# Side-chain swaps in a nanobody against a DUF2789 domain-containing protein

The target is a DUF2789 domain-containing protein from Pseudomonadota.

Target sequence: MKSIIHPLKDLFEQLGLASGHAEITQFIAQHAPLADSIVLAEVDFFTKDQRDFLRDELLKDAEWAAAIDLLNSQIRIPPPKNLKA

Starting nanobody, numbered sequentially along the chain: QVQLVESGGALVQPGGSLRLSCAASGFISRVIVSRWYRQAPGKEREWVAGILSSDGATKYEDSVKGRFTISRDDARNTVYLQMNSLKPEDTAVYYCAKRTLESGGRQYTYWGQGTQVTVSS

All structures and binding outcomes here are computed predictions, not measurements.

## Val33Ile + Gln107Asn

Binder Val33, in CDR1, rests against target Leu58 and Leu59, while Gln107, in CDR3, grazes target Asp69 and Asn72. Swapping them for isoleucine and asparagine greatly hurts predicted binding, and the starting design remains the current lead. The mutant cannot be placed reliably on the target. Isoleucine may crowd the leucines, but neither swap is tested alone.

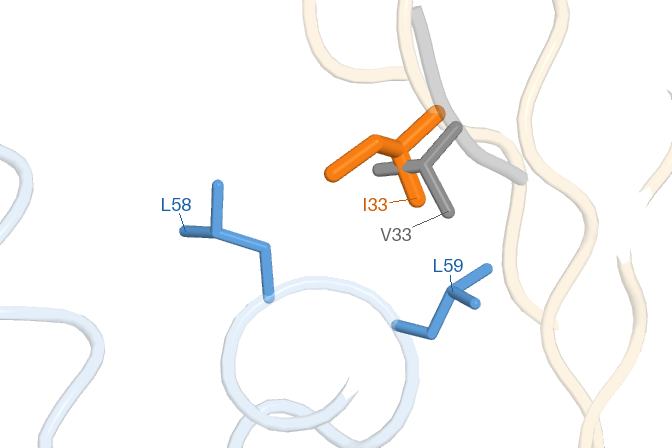
Val33Ile beside target Leu58 and Leu59, with the old side chain gray, the new one orange and target residues blue. Throughout, dashed lines are the polar contacts of just the one model drawn; the discussion ignores those that don't recur across predictions.

## Arg30Val + Val33Tyr

In CDR1, Arg30 hydrogen-bonds to the backbone of target Ser37, and Val33 meets the target leucines. This mutant is predicted to perform worse than the current lead. Its binding geometry is uncertain, but a lost hydrogen bond or an oversized ring could be responsible.

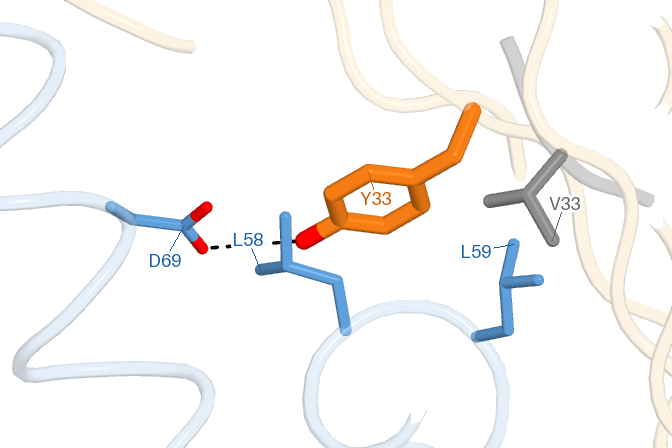
Val33Tyr with target Leu58, Leu59 and Asp69.

## Val33Leu + Asp55Glu

These swaps alter Val33, on the target leucines, and CDR2 Asp55, which forms a salt bridge with target Arg55. The target is expected to find this mutant a far looser partner, and no dependable complex emerges. Every larger residue tried at position 33 accompanies a loss, suggesting limited room, although each comes with a second swap.

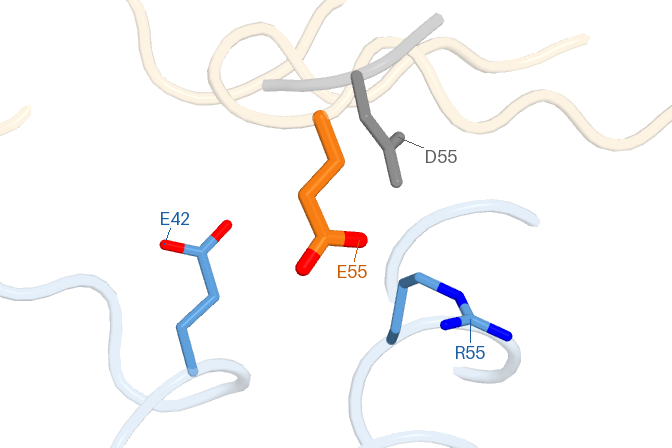
Asp55Glu with target Glu42 and Arg55.

## Arg35Tyr

Arg35, in CDR1, hydrogen-bonds to the backbone of target Leu58 and lies against target Asp61 in a salt bridge. When tyrosine is introduced, predicted binding improves, and the mutant becomes the current lead.

Tyr35 keeps the hydrogen bond and the packing against Asp61, and also reaches target Leu59. Binder Arg99 now pairs with Asp61, while binder Leu101 and Gln107 settle against target Asn72 and Asp69, respectively. Binder Leu52 loses target Leu58, and Gly105 loses its bond to target Asn72. The ring probably suits this leucine-rich surface better, with Arg99 taking over the charge pairing.

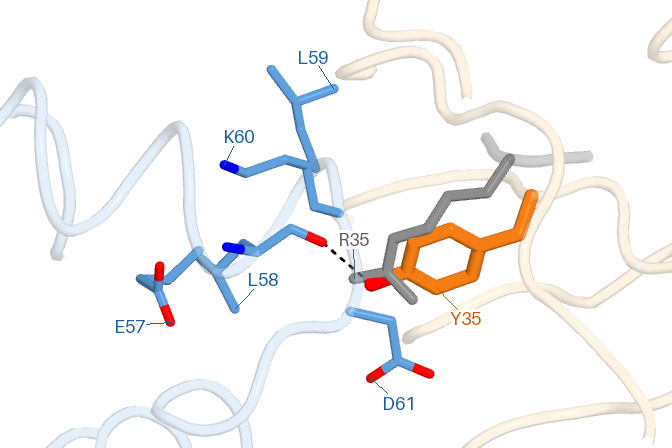
Arg35Tyr with target Glu57 through Asp61.

## Arg99Lys + Gly104Ser

In CDR3, Arg99 forms salt bridges with target Asp61 and Asp69, whereas Gly104 has no lasting contact. With both swaps in place, the target is engaged less well in the model than by the current lead. Lys99 bridges only to Asp69, and target Asn72 exchanges binder Leu101 for Gln107. The shorter lysine may be unable to span the aspartates in this setting.

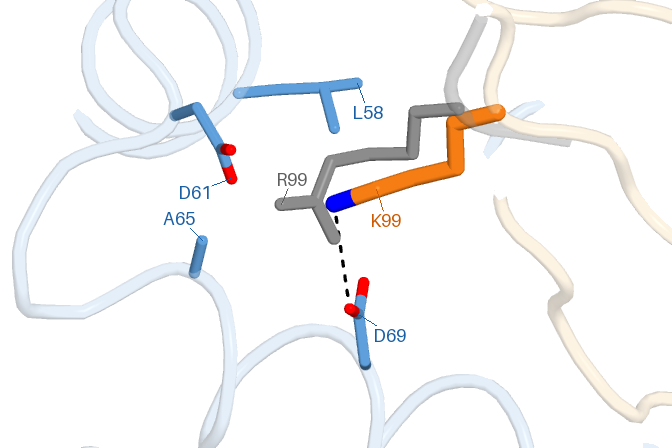
Arg99Lys with target Leu58, Asp61, Ala65 and Asp69.

## Glu102Gly

Glu102, in CDR3, makes no persistent contact with the target. The predicted affinity conferred by glycine roughly equals that of the current lead, and the swap is not kept. Gly102 only brushes target Asp36, so the glutamate appears dispensable.

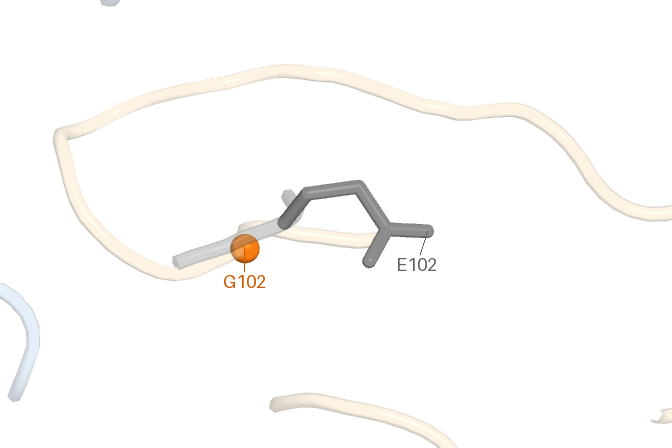
Glu102Gly, with no target residue near enough to draw.

## Glu102Gly + Gln107Pro

The same glycine swap is joined by proline in place of Gln107, which leans on target Asp69. The pair helps predicted binding, and both swaps enter the current lead. Pro107 lies against target Asp69 and Ser73, while Gly102 has no stable partner. Since Glu102Gly alone is neutral, proline likely supplies the gain, at least alongside Gly102. Its ring may stiffen CDR3 and fit snugly against the target helix.

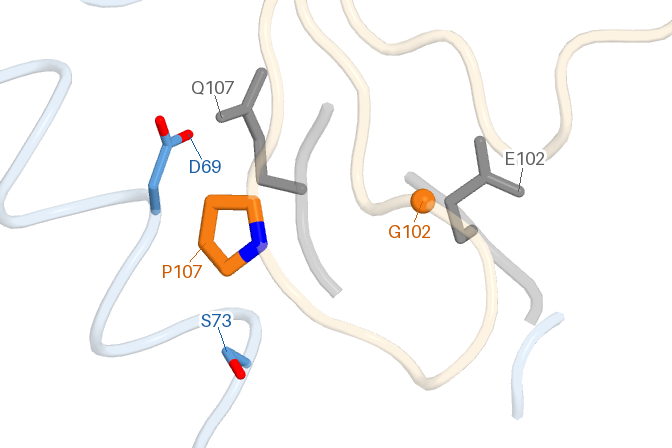
Gln107Pro and Glu102Gly with target Asp69 and Ser73.

## Ile32His + Arg99Phe

Ile32, in CDR1, skims target Leu58, Asp69 and Asn72, and Arg99 pairs with target Asp61 and Asp69. The mutant is predicted to perform far worse than the current lead, and its placement is unreliable. Phenylalanine plausibly leaves the aspartates without a countercharge, though histidine may also contribute.

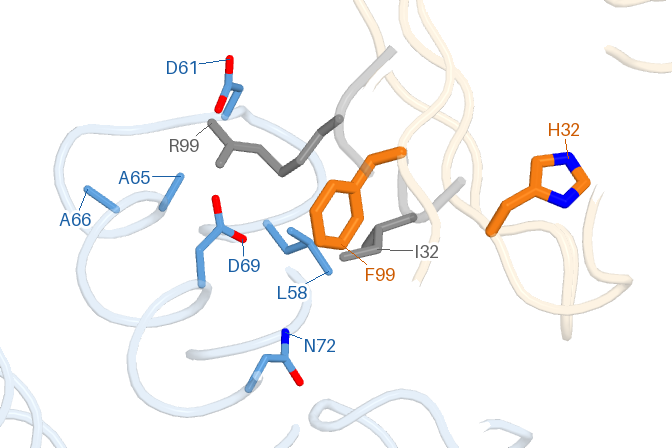
Arg99Phe and Ile32His with target Leu58, Asp61, Ala65, Ala66, Asp69 and Asn72.

## Val31Pro + Tyr35Arg

Val31, in CDR1, has no regular target partner, while Tyr35 covers target Leu58, Leu59 and Asp61. These swaps make the nanobody a far looser predicted partner than the current lead.

Arg35 keeps the backbone hydrogen bond and regains its salt bridge, but lacks the ring's packing against the leucines. Binder Ile32 and Leu52 gain nonpolar contacts, Tyr37 and Ser54 lose packing, and Arg30 loses a salt bridge to target Asp36. Removing tyrosine is the likely cost, given its earlier benefit, but proline could also strain CDR1.

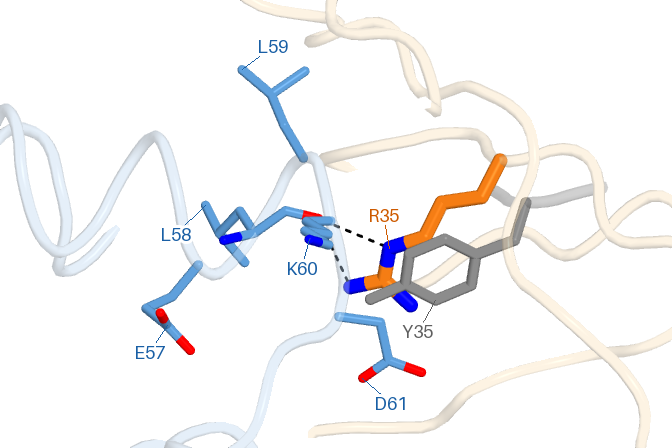
Tyr35Arg with target Glu57 through Asp61.

## Ile51Leu + Lys59Arg

In CDR2, Ile51 just reaches target Leu59, and Lys59 pairs with target Asp56 while lying along target Leu59 and Lys60. With these swaps, predicted binding stays about the same, and the current lead stands. Both new residues reproduce the old contacts, suggesting that either long, basic side chain serves at binder position 59.

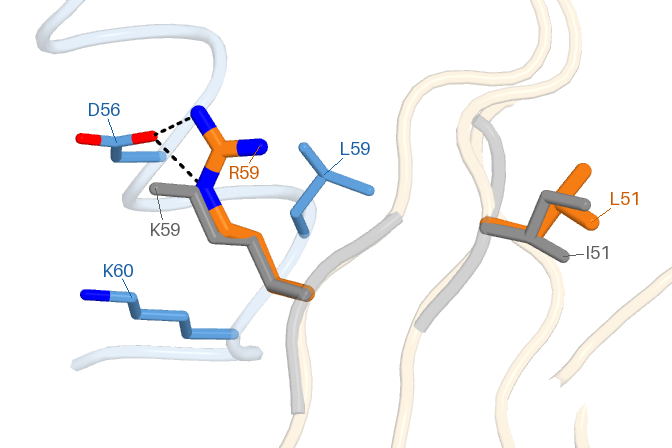
Lys59Arg and Ile51Leu with target Asp56, Leu59 and Lys60.

## Gly104Ser

Binder Gly104 has no consistent target contact. With serine in place, the modelled target is engaged about as well as by the current lead, which is retained. Ser104 also finds no partner, which probably explains its neutrality.

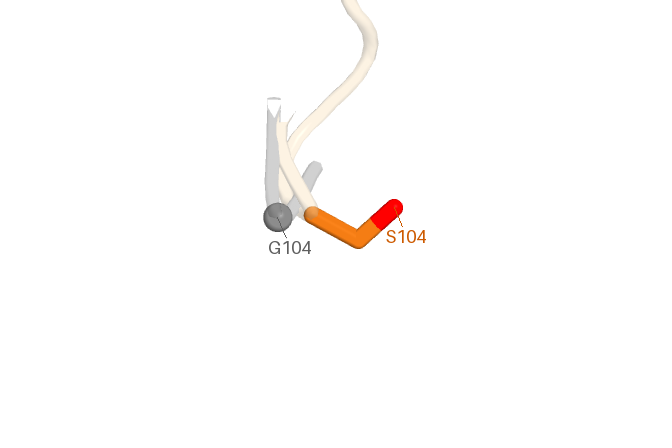
Gly104Ser, with no target residue close enough to show.

## Val31Ile

Binder Val31 makes no sustained contact with the target. The computed affinity with isoleucine about matches that of the current lead, so valine stays. Ile31 is likewise unengaged, and its extra carbon apparently adds nothing.

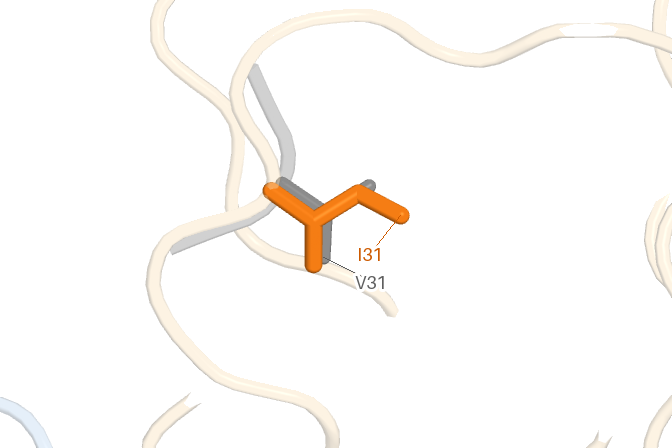
Val31Ile, with no target residue within drawing range.

## Leu52Pro + Pro107Gly

Leu52, in CDR2, sits against target Arg55 and Leu59, and Pro107 against target Asp69 and Ser73. Together the swaps hurt predicted binding and are dropped. Pro52 retains only Leu59, Gly107 scarcely reaches Asp69, and binder Ser54 loses its contacts with target Val39 and Glu42. Reduced packing or altered backbone shape in either loop could account for the decline.

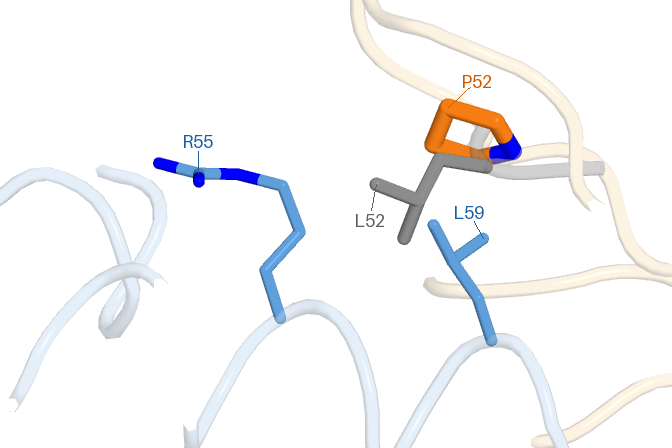
Leu52Pro with target Arg55 and Leu59.

## Arg30Ser + Tyr35Arg

Binder Arg30 pairs with target Asp36 near the like-charged target Arg76, and Tyr35 covers the target leucines and Asp61. In the prediction, this mutant fares far worse than the current lead. Ser30 makes no lasting contact. Arg35 bridges to Asp61 while binder Arg99 loses that bridge, hinting that the arginines compete here. Either swap may contribute to the loss.

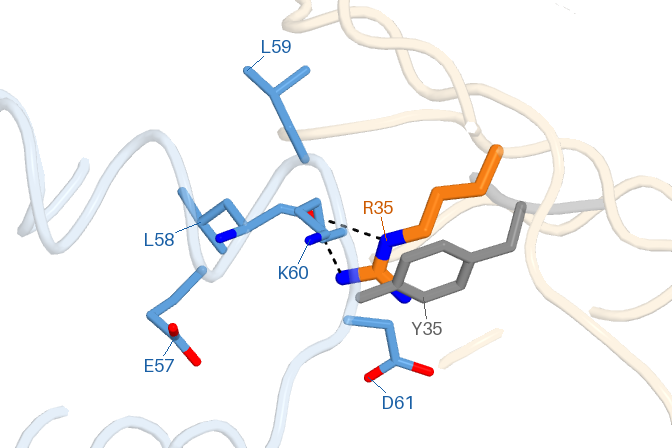
Tyr35Arg beside target Glu57, Leu58, Leu59, Lys60 and Asp61.

## Gly50Asp

Gly50, in CDR2, lightly touches target Leu59. With aspartate here, the target is expected to find the nanobody a much looser partner, and the swap is discarded. No trustworthy complex is obtained. The likeliest explanation is that a charged side chain intrudes into a tight, nonpolar space.

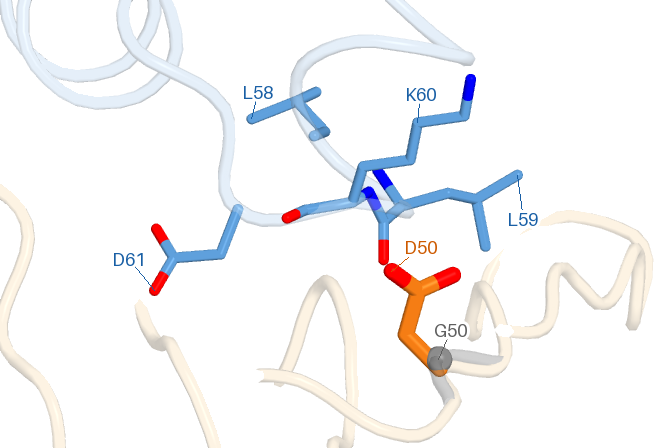
Gly50Asp, laid onto the earlier design's pose, with target Leu58 through Asp61.

## Arg99Lys + Gly104Ser

These swaps return in a lead that now carries Gly102 and Pro107. Binder Arg99 still bridges target Asp61 and Asp69, and Gly104 remains unengaged. When the pair is introduced, predicted binding improves, and the mutant becomes the current lead.

Lys99 now reaches both aspartates, and Ser104 grazes target Gln74 and Ile77. The backbones of binder Leu101 and Gly105 hydrogen-bond to target Ser73 and Gln74, respectively, and Pro107 gains target Leu70. Binder Val33 loses its leucine packing, and Ser54 its bond to target Glu42. Since Gly104Ser alone is neutral in this background, lysine appears necessary for the gain, perhaps by letting the altered CDR3 settle closer to the target.

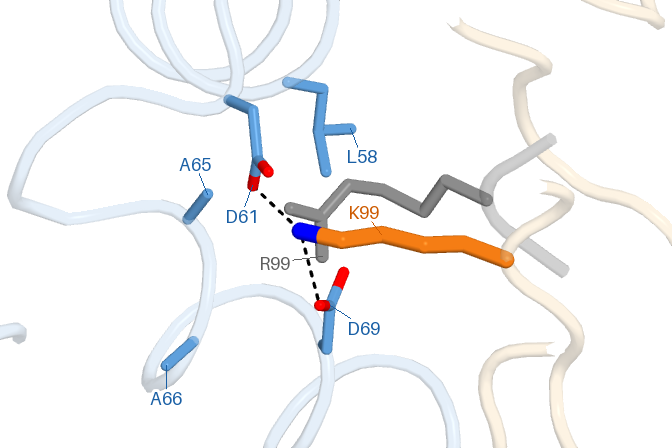
Arg99Lys with target Leu58, Asp61, Ala65, Ala66 and Asp69.

## Asp55Glu

Binder Asp55 pairs with target Arg55 but also lies near the negatively charged target Glu42. With glutamate in place, predicted engagement is about as good as with the current lead, and aspartate stays. Glu55 keeps both the attraction and the repulsion, so its extra length seems to matter little.

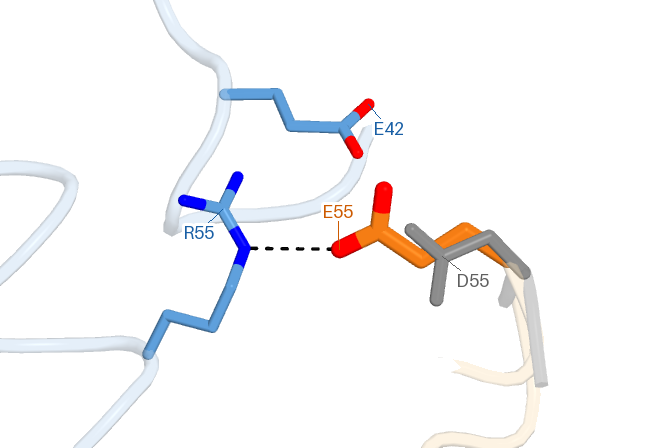
Asp55Glu beside target Glu42 and Arg55.

## Arg35Tyr + Arg99Lys + Glu102Gly + Gly104Ser + Gln107Pro

The best design overall carries these swaps. It is predicted to bind far better than the starting nanobody, with a confidently modelled interface.

Final sequence: QVQLVESGGALVQPGGSLRLSCAASGFISRVIVSYWYRQAPGKEREWVAGILSSDGATKYEDSVKGRFTISRDDARNTVYLQMNSLKPEDTAVYYCAKKTLGSSGRPYTYWGQGTQVTVSS

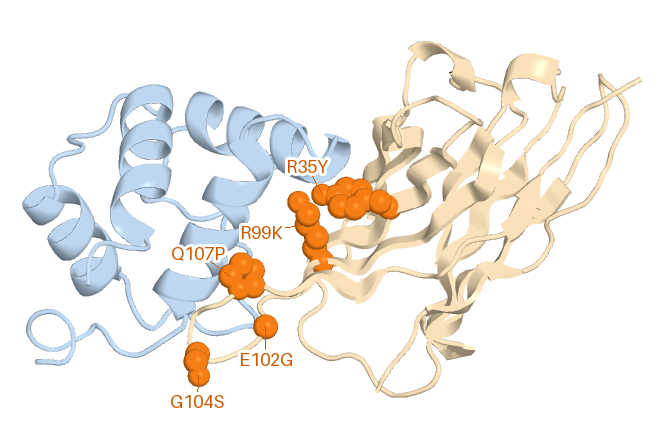
The final complex, with the target pale blue, the binder pale orange and side chains that differ from the start as orange spheres.

The predictions favor aromatic and nonpolar cover over target Leu58 and Leu59, supplied by binder Tyr35, Leu52 and framework Trp47. Tyr35 and Trp47 also hydrogen-bond to the target backbone, and framework Tyr37 to target Asp61. Around this patch they favor complementary charges: binder Arg30 for target Asp36, an acid at 55 for target Arg55, a base at 59 for target Asp56, and a base at 99 that reaches both target Asp61 and Asp69. Lysine is preferred at 99 only in the loop carrying Gly102, Ser104 and Pro107, where the proline and Leu101 rest on the target helix.

Binder positions 31, 102 and 104 tolerate the single swaps tried. The predictions disfavor aspartate at 50 and arginine at 35. On the weaker evidence of paired swaps, they also disfavor enlarging Val33, replacing Arg30, removing the charge at 99, and combining proline at 52 with glycine at 107.